# Reading a nanobody's grip on TreC, one substitution at a time

Q: What does the binder cover on its target?

A: It covers a face built mostly from β-strands, edged by helical residues and short loops. Greasy side chains lie close to acidic ones there, with a few basic and polar groups between them, so a binder meets both oily patches and charge. The target is TreC, from Twortvirinae, and the sequence shown may be one domain of it. The binder is a nanobody, which reaches the target with three loops, CDR1, CDR2 and CDR3. The structures and outcomes below are all computed, not measured: plausible predictions that no experiment has checked.

Target, TreC: MYKLKGEISMITEKQNNIINVLENEGLEVDGSQGYYIIQDSEGHSITMDFVEDYYAEILDNDLRATTVSLDQEHLLLTEVLDALDYDFEEVL

Starting nanobody: QVQLQESGGGLVQAGGSLRLSCAASGNIDRIAFMGWYRQAPGKERELVASILVSGRAIYADSVKGRFTISRDNAKNTVYLQMNSLKPEDTAVYYCAADTGPVGFRYLSDEEAYDYWGQGTQVTVSS

Predicted complex (target, then binder):
Amino acid sequence: MYKLKGEISMITEKQNNIINVLENEGLEVDGSQGYYIIQDSEGHSITMDFVEDYYAEILDNDLRATTVSLDQEHLLLTEVLDALDYDFEEVL
Amino acid sequence: QVQLQESGGGLVQAGGSLRLSCAASGNIDRIAFMGWYRQAPGKERELVASILVSGRAIYADSVKGRFTISRDNAKNTVYLQMNSLKPEDTAVYYCAADTGPVGFRYLSDEEAYDYWGQGTQVTVSS
Repeated sequence: MYKLKGEISMITEKQNNIINVLENEGLEVDGSQGYYIIQDSEGHSITMDFVEDYYAEILDNDLRATTVSLDQEHLLLTEVLDALDYDFEEVL
Repeated sequence: QVQLQESGGGLVQAGGSLRLSCAASGNIDRIAFMGWYRQAPGKERELVASILVSGRAIYADSVKGRFTISRDNAKNTVYLQMNSLKPEDTAVYYCAADTGPVGFRYLSDEEAYDYWGQGTQVTVSS
């Protein structure tokens, strides 16, 4: 991990592992510098921010959010998948 | 364990501005959302704005373009800049915070917020 500018290598190894977990599940992860859009194959999307080096903040359509420790990769994946299922449902 | 203290309320003429502040203190591990609610006499308490650690924010439709929420994570403090104030903005404004347990919570749901301030009165005269 480098603290210099440049190659968008400002994320930690643990943060990079989270991206790999999401991509291995078949999700598309696009972004840089700790901010990402996560999309499923149906085009549903949510956003994820890495915050305070230890957490991911996940925001679903500016309506609801959760924060998950990067040590809990399985839980983070579960929360992302759950959010993507709710992404298209309108709240009346 | 977490205490929220609002400041900055008061009396202001329509068209004027106020800036509210809310500082969190106590045994703070982490605060996931901070936000502002308001309650006018005879009305239900409603979300005004909420902000995440990342700086992402949501607003009630009635305040979009006039109010700006911001936060200083190092100070555990949230601010509400209120511009172009109208008499219908008159209310008690409450600061609220969620301490970030795992699980999605709706930012507009009062039950998402674990801690609440005592409220600060904002009165907008015509």

Residues are numbered sequentially along each chain. Each mutant is compared with the baseline, the best design so far, which at first is the starting nanobody.

## 1. Leu52→Glu / Gly103→Ala

Q: Leu52, in CDR2, rests against the target's Glu57, Leu59 and Ala65. Gly103, in CDR3, makes a backbone hydrogen bond to the target's Thr66. Which better describes the Leu52→Glu / Gly103→Ala variant: a stronger binder than the baseline, or a weaker one?

A: A much weaker one, by prediction. The model finds no dependable placement for this mutant, so its new contacts can't be described. A likely factor is Glu52, which would bring negative charge to a greasy spot beside the target's own Glu57. The pair is not separated, and the baseline stays as it was.

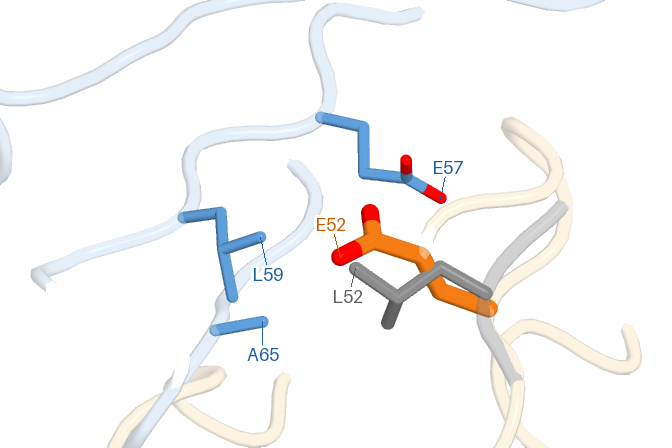
Leu52→Glu laid onto the earlier design's pose, near the target's Glu57, Leu59 and Ala65, with the old side chain in gray, the new one in orange and the target's residues in blue. The close-ups each come from a single predicted structure, whose polar contacts are dashed; the text follows the consensus of the predictions, so the two can differ.

## 2. Val53→Leu / Tyr106→Arg

Q: Val53, in CDR2, touches the target's Val51 and makes a backbone hydrogen bond to Glu57. Tyr106, in CDR3, lies against the target's Leu63 and Arg64. Does Val53→Leu / Tyr106→Arg make this binder stickier to the target?

A: Yes, much stickier, the model predicts. Leu53 keeps the contacts of Val53. Arg106 gains a salt bridge with the target's Asp62 and a side-chain hydrogen bond to that residue's backbone, while still lying against Arg64 despite the like charge. Pairing opposite charges at Asp62 probably helps, though the substitutions were made together. Both carry forward into the new baseline.

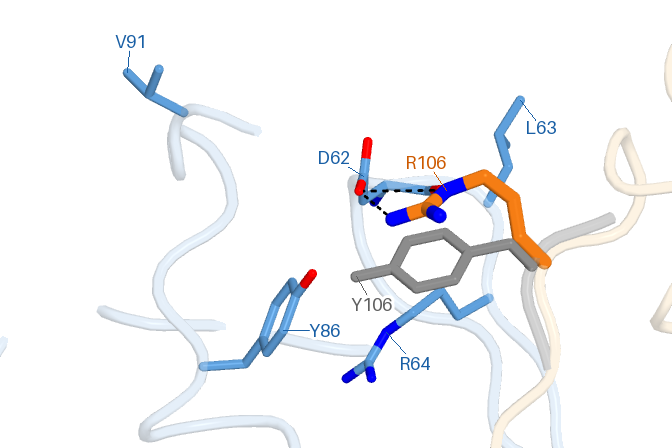
Tyr106→Arg, shown with the target's Asp62, Leu63, Arg64, Tyr86 and Val91.

## 3. Ile58→Ser / Arg106→Met

Q: Ile58, in CDR2, sits against the target's Leu63, and Arg106 holds Asp62 as just described. Give a verdict on Ile58→Ser / Arg106→Met: tighter, looser, or same binding?

A: Much looser, as predicted. Ser58 has no lasting contact with the target. Met106 reaches Leu63 and Arg64 but has no charge to offer Asp62. The likely cost is a greasy contact lost at one position and a salt bridge at the other, in shares this mutant cannot settle. The baseline is unchanged.

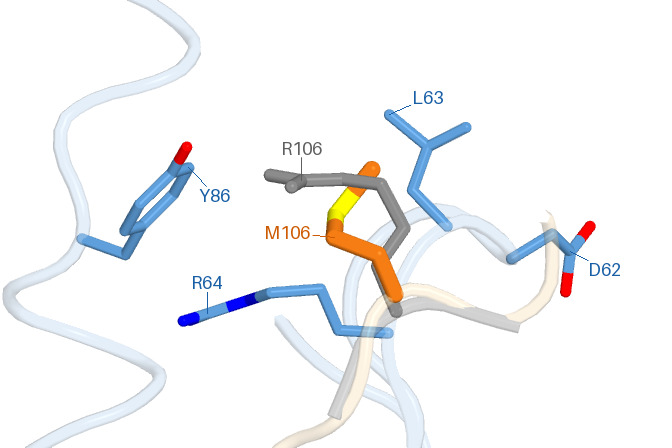
Arg106→Met, shown with the target's Asp62, Leu63, Arg64 and Tyr86.

## 4. Asp29→Pro / Arg30→Phe

Q: Both residues are in CDR1. Asp29 only grazes the target's Tyr55, while Arg30 lies against Tyr55 and Thr67. What verdict would you give Asp29→Pro / Arg30→Phe for binding the target?

A: Unfavourable; predicted binding goes down. Phe30 still meets Tyr55 and Thr67, and Pro29 loses only a marginal touch. These contacts don't explain the drop, and the pair leaves open which substitution is responsible. The baseline keeps Asp29 and Arg30.

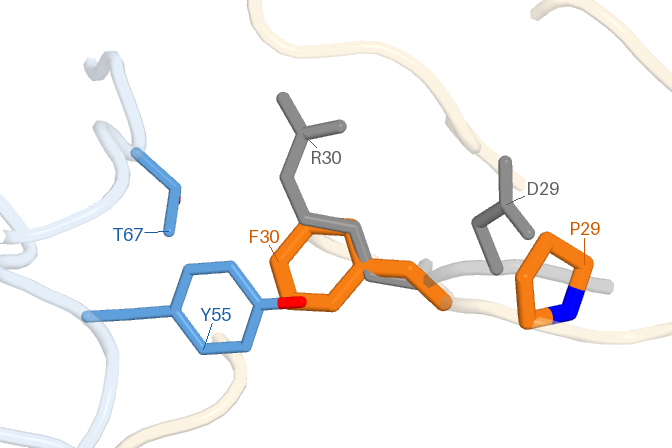
Arg30→Phe and Asp29→Pro, shown with the target's Tyr55 and Thr67.

## 5. Arg106→Thr

Q: Here Arg106 changes alone. In the baseline it forms the salt bridge and hydrogen bond at the target's Asp62 and lies along Arg64. Does Arg106→Thr do anything to binding at all?

A: Yes, it is predicted to weaken it. Thr106 merely brushes the target's Leu63 and Arg64, and the link to Asp62 is gone. Threonine is shorter and uncharged, which probably accounts for the loss. With no second substitution to share the blame, this is direct computed support for Arg106, which stays in the baseline.

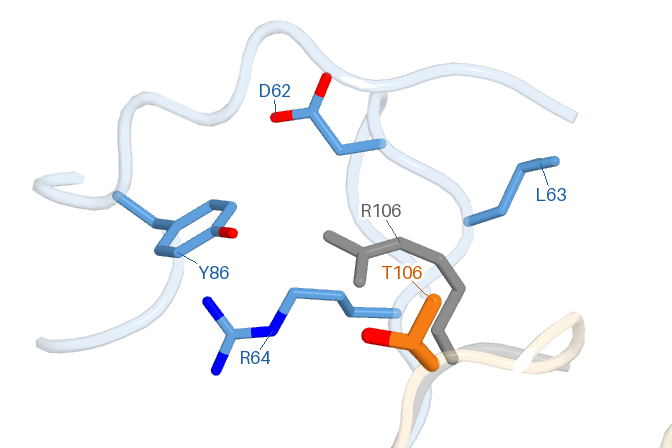
Arg106→Thr, shown with the target's Asp62, Leu63, Arg64 and Tyr86.

## 6. Arg56→Ser

Q: Arg56, in CDR2, forms salt bridges with the target's Asp49 and Glu57, a hydrogen bond with Thr47 and a contact with Leu59. Does the Arg56→Ser variant still hold onto the target as well as before?

A: No, it is expected to hold on less well. Ser56 makes no steady contact with the target. A small, neutral side chain can neither span the distance nor balance the acidic residues, which is the likely reason. The baseline keeps Arg56.

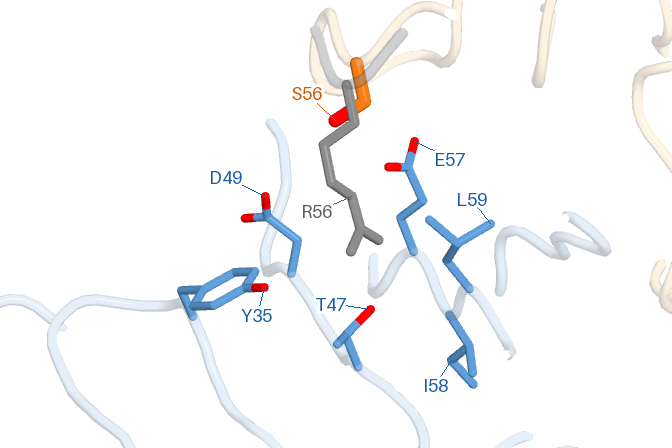
Arg56→Ser, shown with the target's Tyr35, Thr47, Asp49, Glu57, Ile58 and Leu59.

## 7. Asp29→Ser / Leu107→Gly

Q: Asp29 grazes the target's Tyr55. Leu107, in CDR3, pairs backbone to backbone with the target's Leu63. Which better describes the Asp29→Ser / Leu107→Gly variant: stronger than the baseline, or weaker?

A: Weaker, in the model's estimate. Ser29 still grazes Tyr55, but Gly107 loses the pairing with Leu63. Elsewhere, Leu52 leaves the target's Leu59, Ser54 leaves Asp49 and Ile58 leaves Leu63. In partial exchange, Phe33 meets Ala65, Leu53 meets Tyr55 and Asn73 meets Glu52. Glycine's lack of a side chain may leave this stretch poorly anchored, though the effect belongs to the pair. The baseline stands.

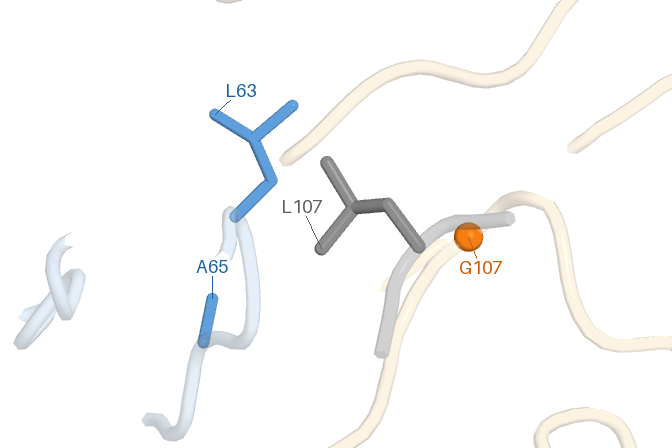
Leu107→Gly, shown with the target's Leu63 and Ala65.

## 8. Ser54→Met / Val102→Thr

Q: Ser54, in CDR2, touches the target's Asp49 and hydrogen-bonds to Glu57 through both backbone and side chain. Val102, in CDR3, nestles against Leu75 and Glu79. Is the binder stickier with Ser54→Met / Val102→Thr?

A: No, it is predicted to be far less sticky. Met54 keeps the Asp49 contact and the backbone bond, but not the side-chain bond to Glu57. Thr102 keeps Leu75 and loses Glu79, while Phe33 newly touches Ala65. Swapping polar for greasy at 54, and greasy for polar at 102, plausibly suits neither spot. The baseline is unchanged.

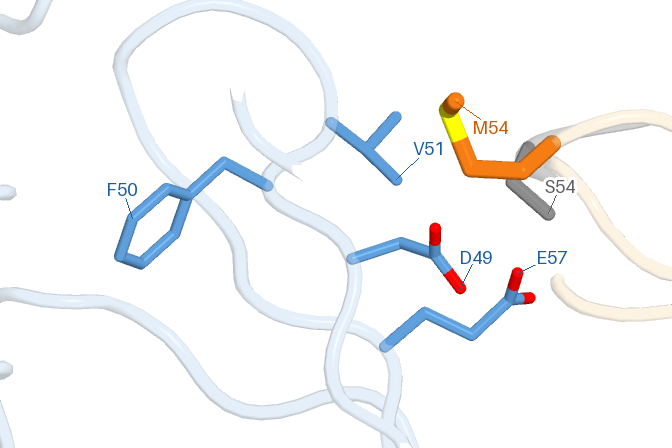
Ser54→Met, shown with the target's Asp49, Phe50, Val51 and Glu57.

## 9. Phe104→Pro / Leu107→Glu

Q: Phe104, in CDR3, lies against the target's Ile58, Arg64, Ala65, Thr66, Glu79 and Ala83. Leu107 pairs with Leu63 through the backbone. Tighter, looser, or same binding for Phe104→Pro / Leu107→Glu?

A: Much looser, on the model's prediction. No trustworthy placement emerges, so the new contacts remain unknown. Proline is much smaller than phenylalanine and would probably leave much of that broad contact unfilled, but Glu107 may matter as well. The baseline keeps Phe104 and Leu107.

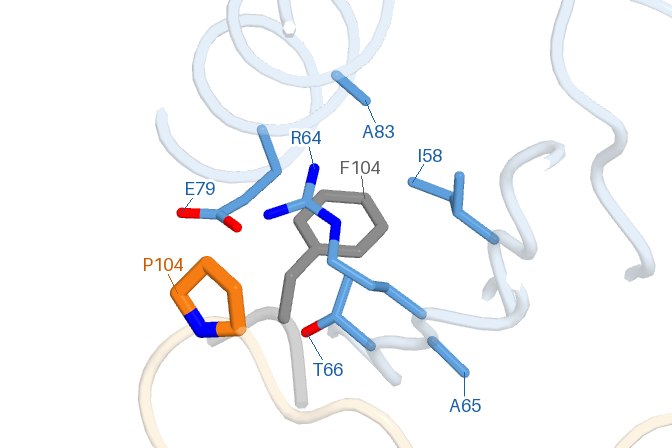
Phe104→Pro laid onto the earlier design's pose, near the target's Ile58, Arg64, Ala65, Thr66, Glu79 and Ala83.

## 10. Phe104→Met

Q: Now Phe104, with the same broad contact, changes alone. What is the verdict on Phe104→Met for binding the target?

A: Favourable; predicted binding goes up. Met104 keeps the target's Ile58, Arg64, Ala65, Thr66 and Ala83, adds Leu59 and Asp60, and gives up Glu79. Nearby, Leu53 gains Tyr55 while Arg30 loses it. Methionine is greasy like phenylalanine but slimmer and more flexible, which may let it settle better here. Met104 joins Leu53 and Arg106 in the new baseline.

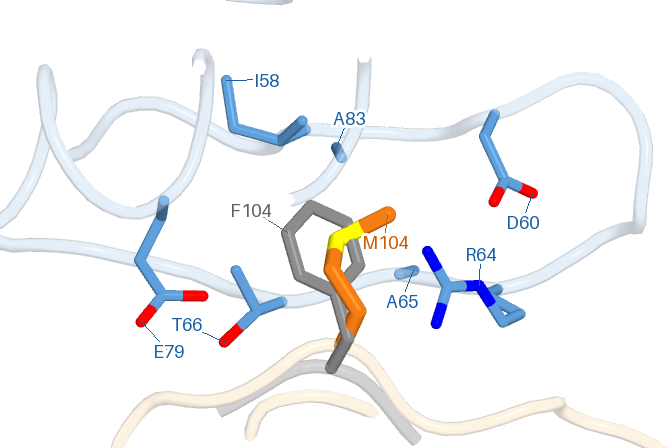
Phe104→Met, shown with the target's Ile58, Asp60, Arg64, Ala65, Thr66, Glu79 and Ala83.

## 11. Val102→Thr / Met104→Asn

Q: In the baseline Val102 touches the target's Val68, Leu75 and Glu79, and Met104 has the broad contact just described. Does Val102→Thr / Met104→Asn do anything to binding?

A: Yes, it is predicted to weaken it greatly. Thr102 only skims Ala65, Thr66 and Thr67. Asn104 gains hydrogen bonds to Ala65, Thr66 and Tyr86, yet loses most of the greasy contact. Leu53, Gly103 and Arg106 also lose their respective contacts with Tyr55, Thr66 and Tyr86. The new polar bonds probably don't repay the lost greasy surface. The baseline stays.

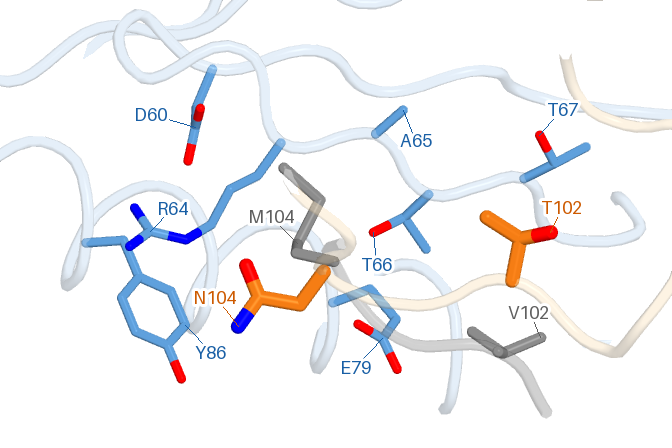
Met104→Asn and Val102→Thr, shown with the target's Asp60, Arg64, Ala65, Thr66, Thr67, Glu79 and Tyr86.

## 12. Leu52→Ile / Arg56→Phe

Q: Leu52 touches the target's Glu57, Leu59 and Ala65. Arg56 now has a salt bridge with Glu57 and a contact with Leu59. Does the Leu52→Ile / Arg56→Phe variant hold onto the target as well as before?

A: No, it is modelled as holding on far less well. Ile52 keeps only Glu57. Phe56 reaches Leu59 and Leu63 but cannot form a salt bridge. The whole binder shifts, and Arg106 loses its salt bridge with Asp62. Losing positive charge beside acidic residues is a likely contributor, though the two substitutions can't be separated. The baseline keeps Leu52 and Arg56.

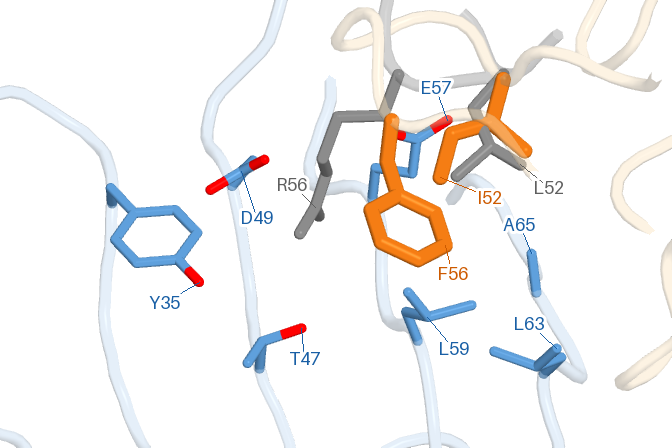
Arg56→Phe and Leu52→Ile, shown with the target's Tyr35, Thr47, Asp49, Glu57, Leu59, Leu63 and Ala65.

## 13. Ala32→Gly / Arg105→Asn

Q: Ala32, in CDR1, just grazes the target's Thr67. Arg105, in CDR3, pairs with Ala65 backbone to backbone. Is the Ala32→Gly / Arg105→Asn variant a stronger binder than the baseline, or a weaker one?

A: Neither; it is predicted to bind about equally well. Gly32 still grazes Thr67, and Asn105 keeps the pairing with Ala65. Because that pairing runs through the backbone, the side chain at 105 probably matters little. The substitutions are not carried forward.

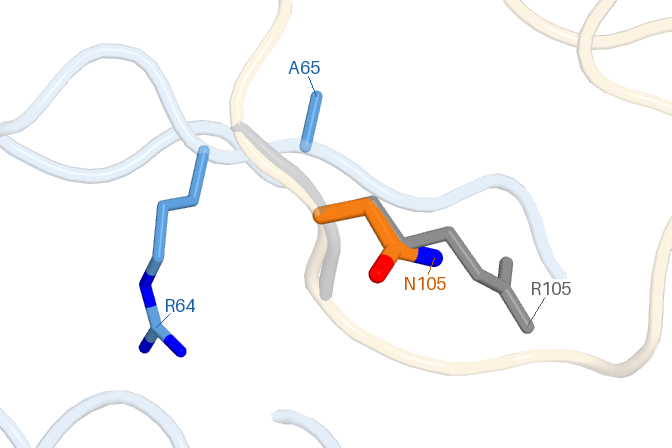
Arg105→Asn, shown with the target's Arg64 and Ala65.

## 14. Arg30→Leu / Leu107→Phe

Q: Arg30 now only skims the target's Thr66 and Thr67, and Leu107 pairs with Leu63 through the backbone. Do Arg30→Leu / Leu107→Phe make the binder stickier?

A: Yes, stickier, according to the prediction. Leu30 settles against Tyr55 and Thr67. Phe107 keeps the backbone pairing and adds contacts with Leu59 and Leu63. Arg56 gains Tyr35 and Arg106 gains Leu63, while Met104 loses Leu59. Extra greasy surface against greasy neighbours is the likely benefit, with credit shared by the pair. Both substitutions enter the baseline.

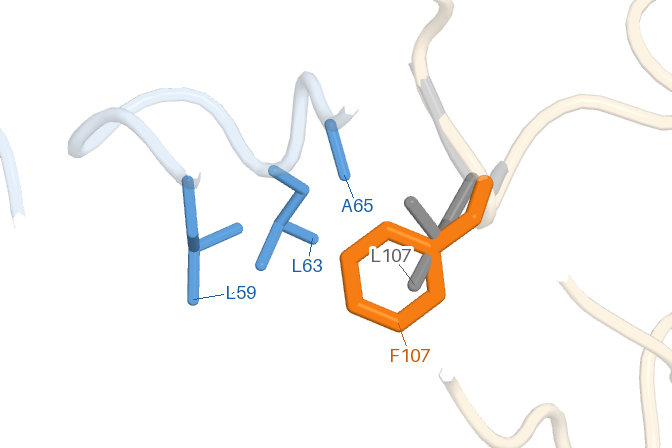
Leu107→Phe, shown with the target's Leu59, Leu63 and Ala65.

## 15. Ala32→Thr / Gly103→Trp

Q: Ala32 grazes the target's Thr67, and Gly103 makes its backbone hydrogen bond to Thr66. Tighter, looser, or the same with Ala32→Thr / Gly103→Trp?

A: Much looser, by prediction. The model again settles on no reliable placement, so no new contacts can be given. Tryptophan is far bulkier than glycine and may not fit where Gly103 sits close to the target, though Thr32 could contribute. The baseline is unchanged.

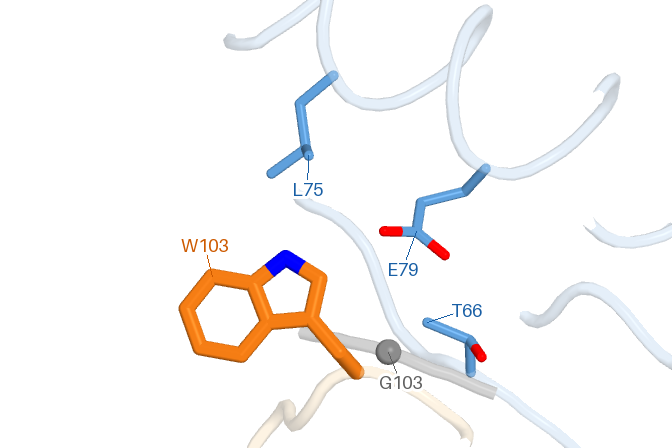
Gly103→Trp, shown with the target's Thr66, Leu75 and Glu79.

## 16. Met104→Ile

Q: Met104 touches the target's Ile58, Asp60, Arg64, Ala65, Thr66 and Ala83. What verdict does Met104→Ile earn, as a single substitution?

A: Unfavourable; predicted binding goes down sharply. Ile104 keeps Arg64, Ala65, Thr66 and Ala83 but loses Ile58 and Asp60. Ser54 also leaves Asp49, and Val102 leaves Val68 and Glu79. Arg56 regains Leu59, and Gly103 gains a backbone bond to Glu79. Isoleucine is as greasy but shorter and branched, so it probably cannot reach as far. The baseline keeps Met104.

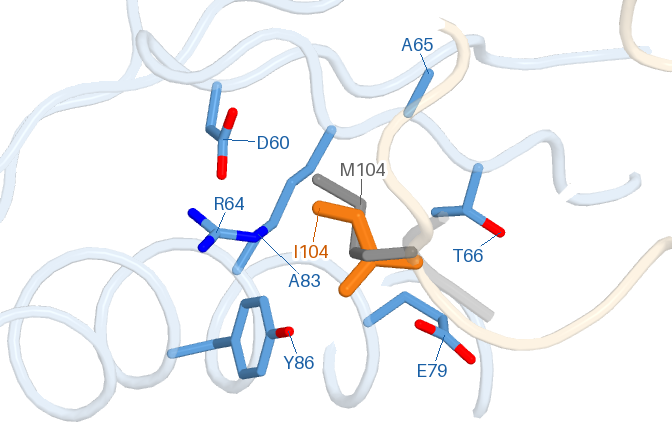
Met104→Ile, shown with the target's Asp60, Arg64, Ala65, Thr66, Glu79, Ala83 and Tyr86.

## The design that remains

Q: Which design is the overall best?

A: It is the baseline with Leu30, Leu53, Met104, Arg106 and Phe107, predicted to bind far better than the starting nanobody.

Final nanobody: QVQLQESGGGLVQAGGSLRLSCAASGNIDLIAFMGWYRQAPGKERELVASILLSGRAIYADSVKGRFTISRDNAKNTVYLQMNSLKPEDTAVYYCAADTGPVGMRRFSDEEAYDYWGQGTQVTVSS

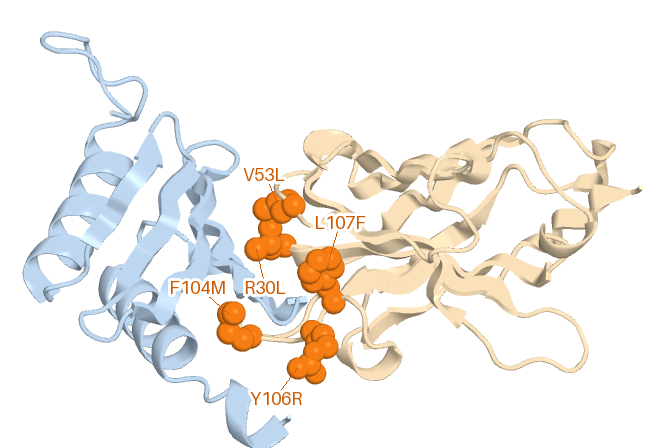
The whole final complex, with the target in pale blue, the binder in pale orange and the side chains that differ from the start as orange spheres.

## What this target wants from a binder

Q: Which positions carry the interface, and what does each need?

A: The predictions favor a long, flexible, greasy side chain at 104. Methionine beats phenylalanine there, and isoleucine falls well short, each tested alone. They also favor arginine at 106, facing Asp62, and at 56, near Asp49 and Glu57; replacing either alone with a small neutral residue weakens predicted binding.

Other lessons rest on paired substitutions and are less certain. Leucine at 52, isoleucine at 58 and valine at 102 look worth keeping as greasy contacts, as does serine at 54 for its bonds to Glu57. Glycine at 103 seems best left alone. Phenylalanine at 107 and leucine at 30 appear helpful together, and leucine at 53 came in alongside Arg106. Position 105 looks tolerant, since it works through its backbone.

Q: What is best avoided?

A: The predictions disfavor giving up positive charge near the acidic residues, and polar or shortened side chains at 104. With less certainty, they also caution against acidic residues at 52 or 107 and added bulk at 103.